A lysine in a short loop, flanked by helices, marks the site studied here on a stress-response A/B barrel domain-containing protein from Nyssaceae. The binder was an antibody Fv, numbered sequentially along each chain. All structures and binding effects described are model predictions, not experimental findings.

Target: MGKFRSITLIKLKEGDREEECVRMLEEQAKAKGLVIKSIEIEIGEDKITPEPLRHGFTHILMITFHTKEDFVAYRCDPKNAKFPSALSKSIEDLLIFNYEAVEL

Starting Fv: VH: QVQLVQSGAEVKKPGASVKVSCKASGYKFKLHAINWVRQATGQGLEWMGGMNPYTGETGYAQKFQGRVTMTTNTAISTAYMELSSLRSEDTAVYYCVRDLHIKIYFVPGSWFDPWGQGTLVTVSS VL: QSVLTQPPSASGTPGQRVTISCSGSSSNIGSHDVSWYQQLPGTAPKLLIYSNDNRPSGVPDRFSGSKSGTSASLAIGGLQSEDEADYYCAALDSSLGNYTVFGGGTRLTVL

The predicted pose of the binder on its target:
């Protein structure tokens, strides 16, 4: 059975990209990874794709869970459902995509 | 500025349904869950449930399960709460509220800002 | 029906400090953050305190919140006549799944 993955694409507001907002986003992802033992968390900035092709999205948060049940438990915990209010001010949009990997 | 503007007062007979609308402005509607809270005259606040407009996920208080439906139309930044099989004890002011935090999926909030102005629903025969 | 218990009333005179308690259980206040709402007569509630002790922009610093164990407290220092309102605490409760609970409300009178 393949791993379950959750992808969140994040559109940070222009002019709020400053190192402070990016640092908060990275710290939030890191904190979640330290609390939840059976997951892997990755964050990246797309510095390659021209803005129209990425539809203004700037960052990716990808979480890999061992099982779908681990994802459901993660989702049901209120501490994991939200961004801090300071970071919320810098987010213009989100795109969420969840899937169970199919091994070929 | 962030605003939630609700539809006008309603008078209903027992057994009917009511649908209250809540138009949001001043923020990205799909990023914040909308919750509904009611207050009977001279009484306290009662959480009814909420909905994440991004995912369509809902959560209802047990008391309202089976009688309440919460929906949104993201194209017009509007949330709806429909309560069926109305009884006289459903007479209350109904508030829509924005969950202050951006959420990936629905979890009930406790940090609501702003509140709509309220919609009085009167159920009488 | 209030899962969180508040005194039904409180009073004070201008300039005094008043506290309003909010008592819950391990499934709500004991495990989750507390918020407080002010409801002036004839108006919708307004967020006063979030995350136990934080004030939203525009809320005077004479309002403060605290939490200890399964109880929370709202303190209003330098009481003013415009503070006369109903005050509600709120928290997430996880005892039967996740849902939001409010206290029964406290009517504050400024004498």
């Amino acid at each position: 059975m393949g791993k379950f993955r959750s992808i969140t694409l994040i559109k940070l507001k222009e002019g709020d990209r400053e190192e402070e907002c990016v640092r908060m986003l990275e710290e939030q992802a890191k904190a979640k990874g330290l609390v939840i033992k059976s997951i892997e968390i990755e964050i990246g900035e797309d510095k390659i794709t021209p803005e129209p092709l990425r539809h203004g999205f700037t960052h990716i948060l990808m979480i890999t869970f061992h099982t779908k049940e681990d994802f459901v438990a993660y989702r049901c915990d209120p501490k994991n459902a939200k961004f801090p209010s300071a970071l919320s001010k810098s987010i213009e949009d989100l795109l969420i995509f969840n899937y169970e990997a199919v091994e070929l | 500025q962030v605003q939630l503007v609700q539809s006008g007062a309603e008078v209903k007979k027992p057994g009917a349904s009511v649908k209250v609308s809540c138009k949001a402005s001043g923020y990205k509607f799909k990023l914040h869950a909308i919750n509904w809270v009611r207050q009977a005259t001279g009484q306290g606040l009662e959480w009814m449930g909420g909905m994440n407009p991004y995912t369509g996920e809902t959560g209802y208080a047990q008391k309202f399960q089976g009688r309440v439906t919460m929906t949104t139309n993201t194209a017009i930044s509007t949330a709806y709460m429909e309560l069926s099989s109305l009884r006289s004890e459903d007479t209350a002011v109904y508030y829509c509220v924005r969950d202050l935090h951006i959420k990936i999926y629905f979890v009930p909030g406790s940090w609501f800002d702003p509140w709509g102005q309220g919609t009085l629903v009167t159920v009488s025969s | 029906q209030s899962v969180l218990t508040q005194p039904p009333s409180a009073s004070g005179t201008p300039g005094q400090r008043v506290t309003i308690s909010c008592s819950g259980s391990s499934s709500n206040i004991g495990s989750h953050d507390v918020s407080w709402y002010q409801q002036l007569p004839g108006t919708a509630p307004k967020l006063l305190i979030y995350s136990n002790d934080n004030r939203p922009s525009g809320v005077p610093d004479r309002f403060s919140g605290s939490k200890s164990g399964t109880s929370a407290s709202l303190a209003i220092g330098g009481l003013q006549s415009e503070d006369e309102a109903d005050y509600y605490c709120a928290a997430l409760d996880s005892s039967l799944g996740n849902y939001t609970v409010f206290g029964g409300g406290t009517r504050l009178t400024v004498l």

Each variant was made from, and compared with, the baseline, meaning the best design up to that point.

The first mutation, heavy-chain I102E, replaced a CDR-H3 residue that paired backbones with target F83 and rested against F83, S88 and I91. The binder bearing it was predicted to engage the target less tightly than the baseline. No reliable pose emerged, plausibly because a carboxylate is costly to bury against nonpolar side chains.

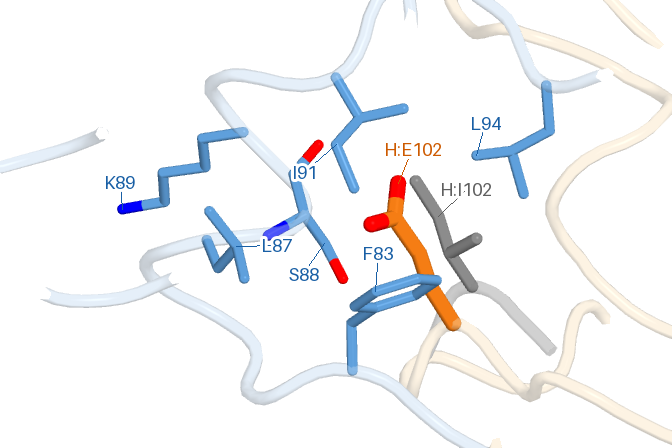
Heavy-chain I102E laid onto the earlier pose near target F83, S88 and I91, with the old side chain gray, the new one orange and target residues blue. Throughout, dashed lines are the polar contacts of just the one model drawn; the discussion ignores those that don't recur across predictions.

Heavy-chain E57D/H101T/Y105R altered a CDR-H2 salt bridge to target R75 and CDR-H3 contacts with target K82, P84 and S85 (from H101) and R75 and A81 (from Y105). Per the model, the combination probably impaired recognition. The pose was uncertain, and no single mutation could be blamed.

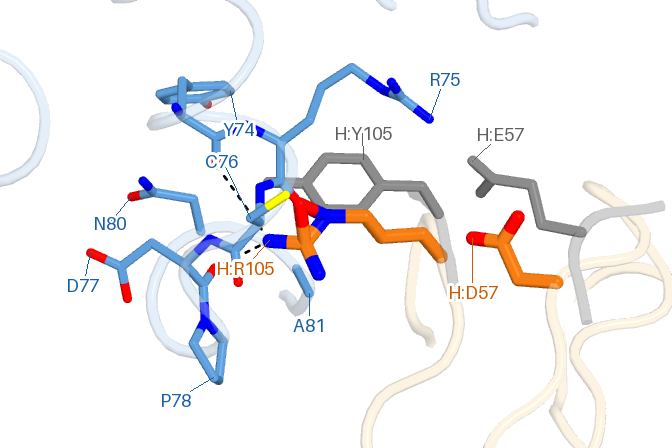
Heavy-chain Y105R and E57D near target R75 and A81.

Heavy-chain K103D reversed a CDR-H3 charge lying against target A81 and K82. Predicted affinity turned out higher, and this became the baseline. Heavy-chain D103 and D99 both formed salt bridges with K82, suggesting that attraction had replaced repulsion between lysines.

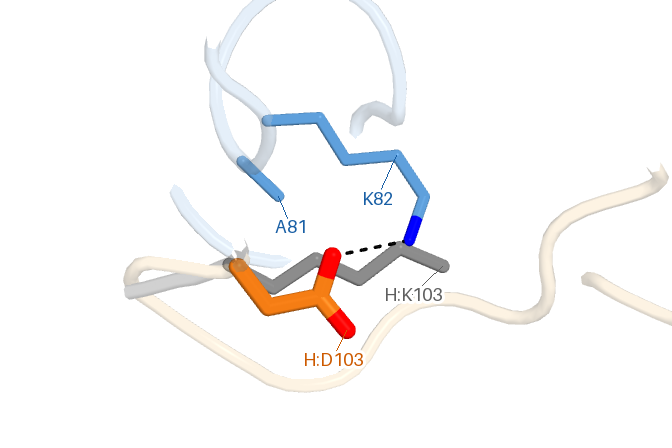
Heavy-chain K103D with target A81 and K82.

Heavy-chain F106T/P108Y was combined with light-chain H32Y in CDR-L1; of the old residues, P108 grazed target K82 and the others made no steady contact. The model suggested higher affinity, and all three were kept. Heavy-chain T106 met target C76, heavy-chain Y108 touched target P78 and made a backbone hydrogen bond to K82, and light-chain Y32 covered target P78 and K79. Broader coverage of this helix may have helped, although individual contributions were unresolved.

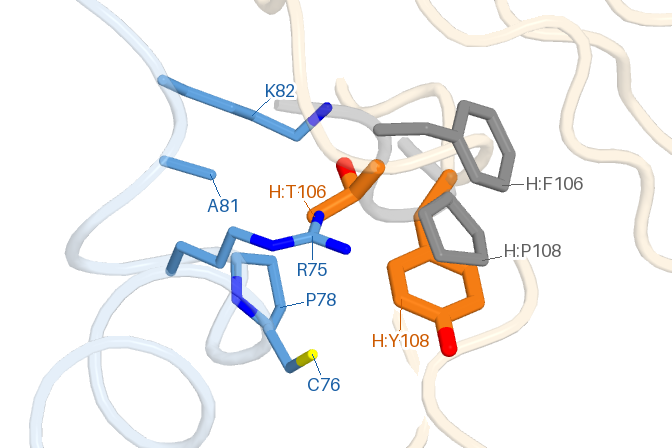
Heavy-chain F106T and P108Y near target C76, P78 and K82.

Heavy-chain Y105R, now alone, removed a ring lying against target F71, R75 and I96. Its modelled effect was a probable impairment. The arginine still reached I96, but lost F71 and brought a positive charge near R75, both likely penalties.

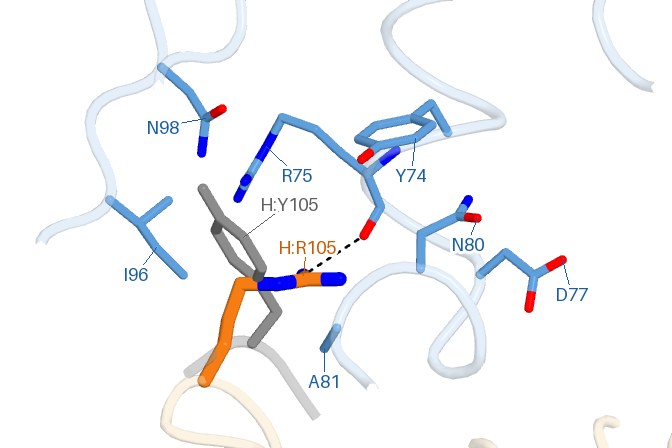
Heavy-chain Y105R near target R75, A81 and I96.

Heavy-chain H101E replaced a histidine that touched target K82, P84 and S85 and hydrogen-bonded to the F83 backbone. The predicted grip tightened, and the mutation was adopted. Glutamate hydrogen-bonded to both the backbone and side chain of target S85, which also gained a bond from heavy-chain W111. A carboxylate probably suits these donors and the nearby lysine.

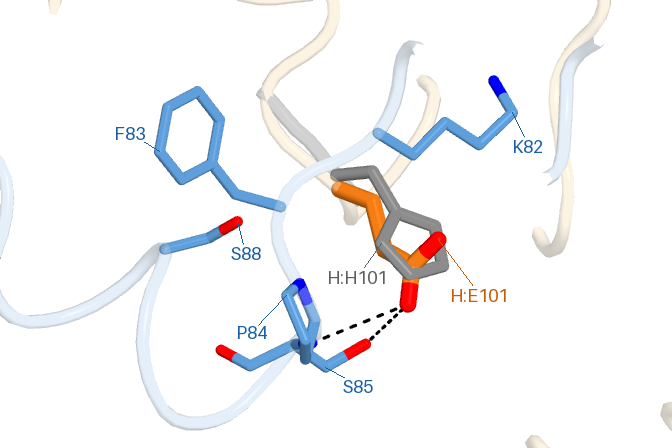
Heavy-chain H101E with target K82, F83, P84 and S85.

Heavy-chain E57Q/D103W with light-chain Y50L changed the salt-bridge partners of target R75 and K82 and a framework contact with target S85. This binder was predicted to engage far less tightly, and it could not be placed reliably. Removing the acids was a plausible cause, though the mutations were not separated.

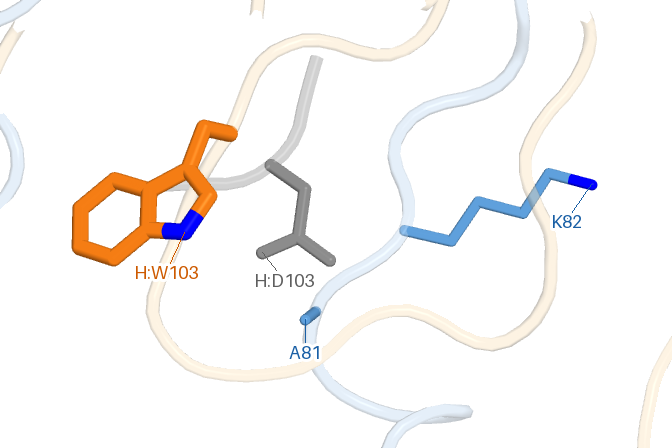
Heavy-chain D103W near target A81 and K82.

Light-chain S31G trimmed a CDR-L1 residue whose backbone hydrogen-bonded to target K79. Per the model, recognition probably remained intact, and the baseline stood. The bond persisted, apparently needing no side chain.

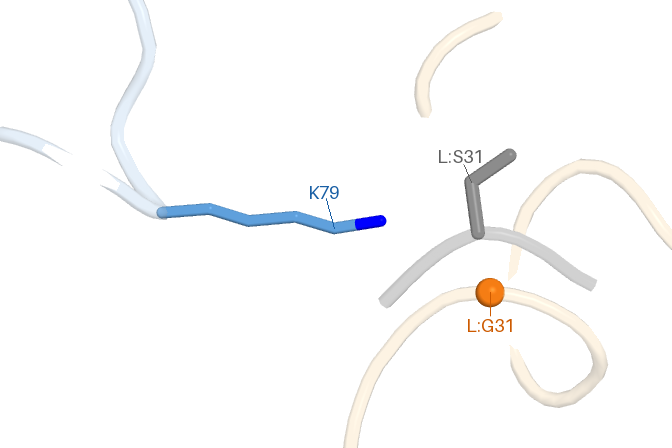
Light-chain S31G beside target K79.

Heavy-chain I102E/T106Y with light-chain S31Q affected, respectively, the contacts with target F83, S88 and I91, a glancing contact around target C76 and P78, and the bond to target K79. Computed affinity turned out far lower, with no dependable pose. I102E had been unfavorable alone and probably contributed; the other mutations' effects were unknown.

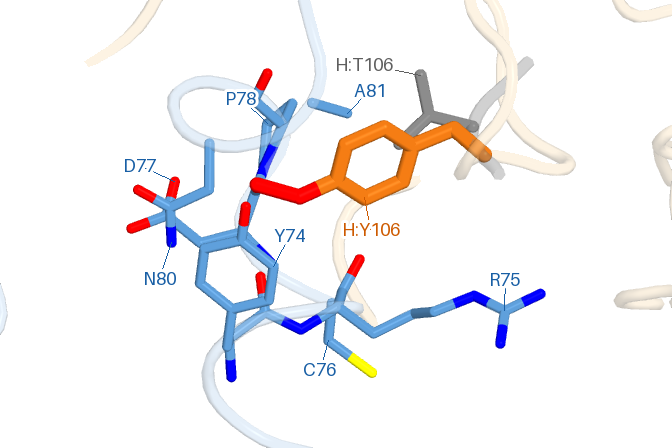
Heavy-chain T106Y near target R75, C76, P78 and A81.

Heavy-chain Y108Q changed a residue whose only steady contact by then was its backbone bond to target K82. The model left affinity about where it was, and the baseline was retained. Glutamine kept the bond, implying that the ring added little.

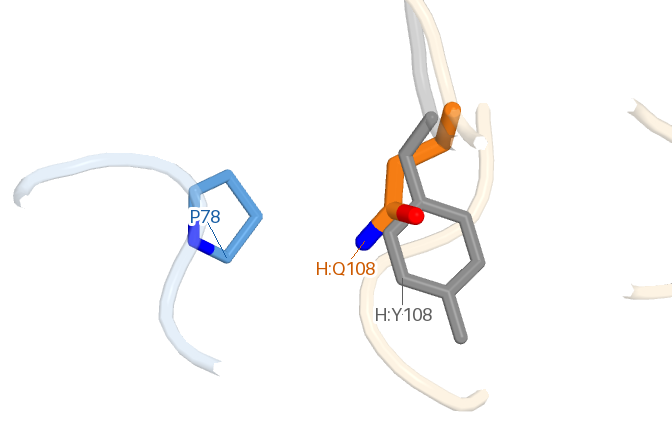
Heavy-chain Y108Q near target P78.

Heavy-chain E101Y/T106N with light-chain N98D replaced the glutamate bonded to target S85, the threonine skimming target C76 and P78, and a CDR-L3 contact with P78. The modelled effect was a probable large impairment. No trustworthy pose was found; losing the glutamate's hydrogen bonds was one possible reason among the combined changes.

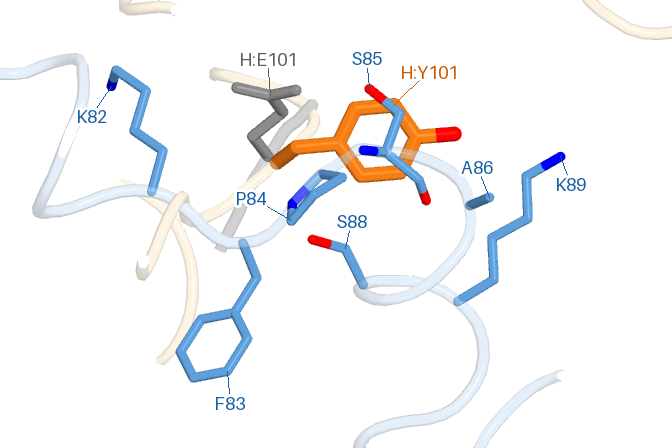
Heavy-chain E101Y laid onto the earlier pose near target K82, P84 and S85.

Heavy-chain S110H enlarged a CDR-H3 residue touching target K82. The predicted grip neither tightened nor loosened appreciably, and serine was kept. Histidine maintained the contact, while heavy-chain W111 lost its bond to target S85 at no evident net cost.

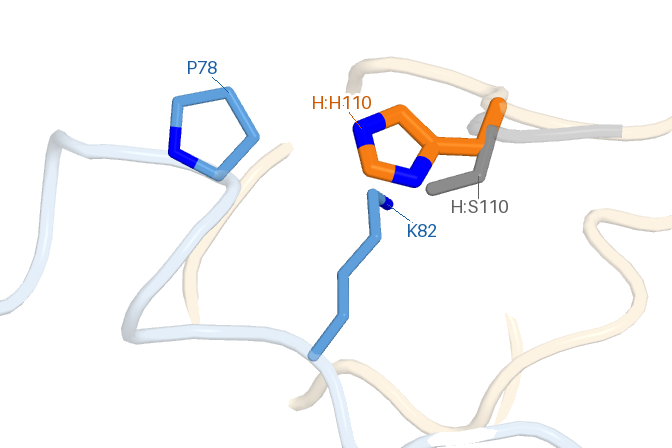
Heavy-chain S110H with target P78 and K82.

Heavy-chain Y105D replaced the tyrosine that contacted target F71, R75 and I96 and now also hydrogen-bonded to target N98. The resulting binder was predicted to engage less tightly. Aspartate formed a salt bridge with R75 but gave up the other contacts, so charge pairing apparently could not replace the ring's reach.

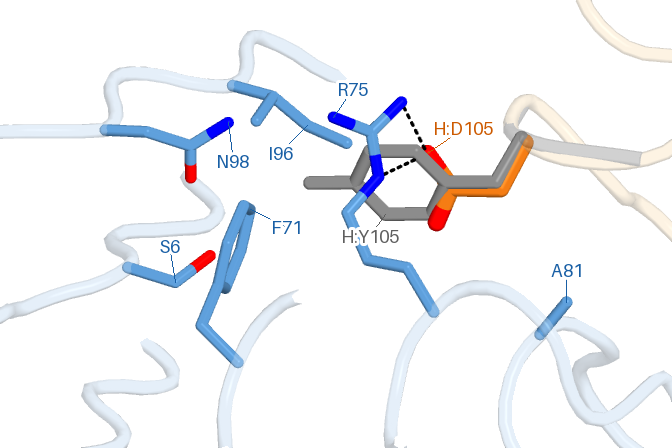
Heavy-chain Y105D near target F71, R75, I96 and N98.

Heavy-chain L100F/Y108G with light-chain Y32W changed residues contacting target S85, K82 and K79, respectively. Per the model, recognition was probably enhanced, and the set entered the baseline. Heavy-chain F100 lay against target K89, heavy-chain G108 preserved the backbone bond to K82, and light-chain W32 spanned target P78 and K79. Larger rings may pack well on proline and lysine methylenes, but no mutation could be credited individually.

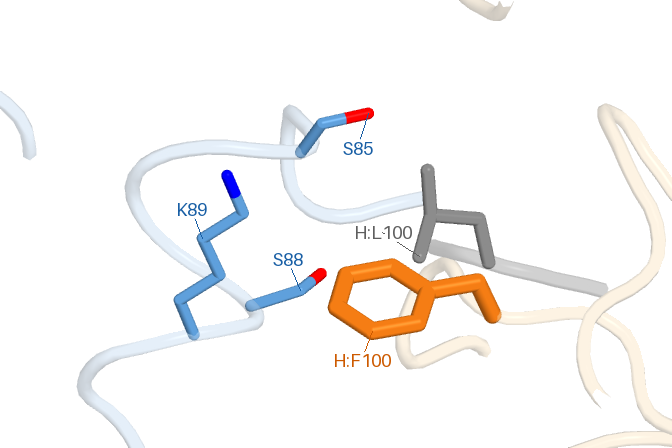
Heavy-chain L100F near target S85, S88 and K89.

Heavy-chain Y105L put an aliphatic residue in place of the tyrosine contacting target F71, R75, A81, I96 and N98. Predicted affinity turned out lower. Leucine reached only R75 and A81, and heavy-chain E57 lost its salt bridge to R75. Hydrophobicity alone seemed insufficient.

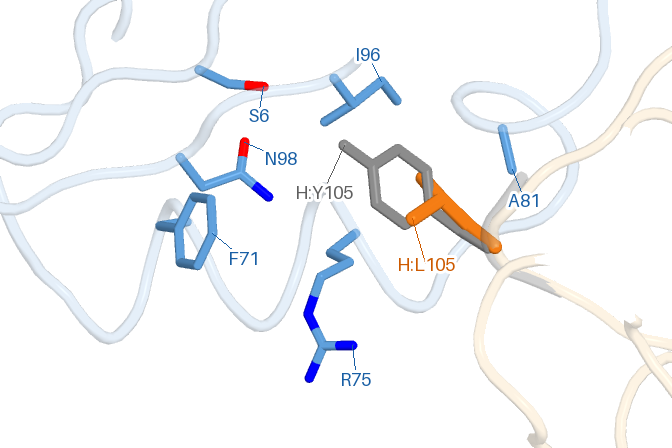
Heavy-chain Y105L near target F71, R75, A81 and I96.

Heavy-chain Y54F removed the hydroxyl from a CDR-H2 residue that rested on target I96 and hydrogen-bonded to its backbone. The model suggested essentially unchanged affinity, and the baseline stayed. Phenylalanine kept the packing without the bond, which therefore seemed dispensable.

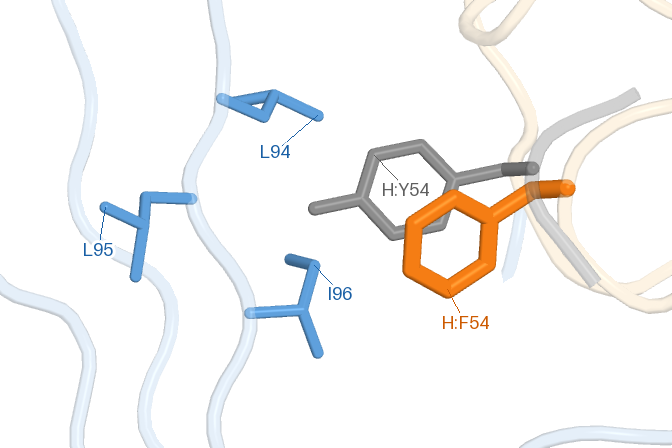
Heavy-chain Y54F with target L94, L95 and I96.

The best design carried heavy-chain L100F/H101E/K103D/F106T/P108G and light-chain H32W. It was predicted to bind far better than the starting Fv, with a confidently modelled interface.

Final Fv: VH: QVQLVQSGAEVKKPGASVKVSCKASGYKFKLHAINWVRQATGQGLEWMGGMNPYTGETGYAQKFQGRVTMTTNTAISTAYMELSSLRSEDTAVYYCVRDFEIDIYTVGGSWFDPWGQGTLVTVSS VL: QSVLTQPPSASGTPGQRVTISCSGSSSNIGSWDVSWYQQLPGTAPKLLIYSNDNRPSGVPDRFSGSKSGTSASLAIGGLQSEDEADYYCAALDSSLGNYTVFGGGTRLTVL

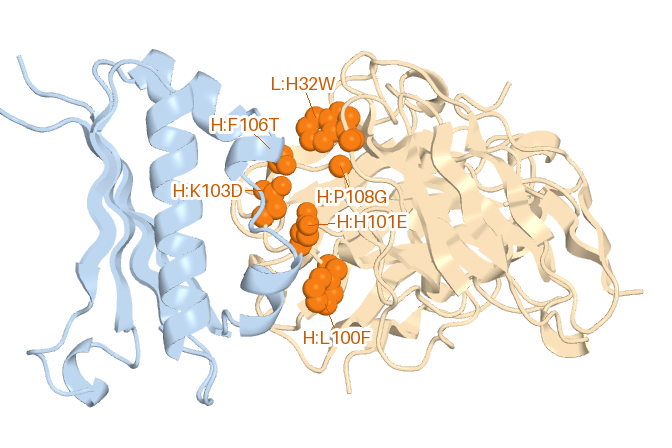
The final complex, with the target pale blue, the binder pale orange and side chains differing from the start as orange spheres.

Overall, the predictions favored a CDR-H3 combining acidic and hydrophobic side chains. On the heavy chain, they favored aspartate at 103, alongside D99, to meet target K82; glutamate at 101 to hydrogen-bond with target S85; isoleucine at 102 against target F83 and I91; and tyrosine at 105 to span target F71, R75, I96 and N98. Aromatic residues at heavy-chain 100 and light-chain 32, like threonine at heavy-chain 106, were supported only in combinations. Heavy-chain 54, 108 and 110 and light-chain 31 tolerated the substitutions tried. The predictions argued against positive charge facing target K82 or R75, a carboxylate at heavy-chain 102, and trading heavy-chain Y105 for a shorter side chain, even one offering a salt bridge.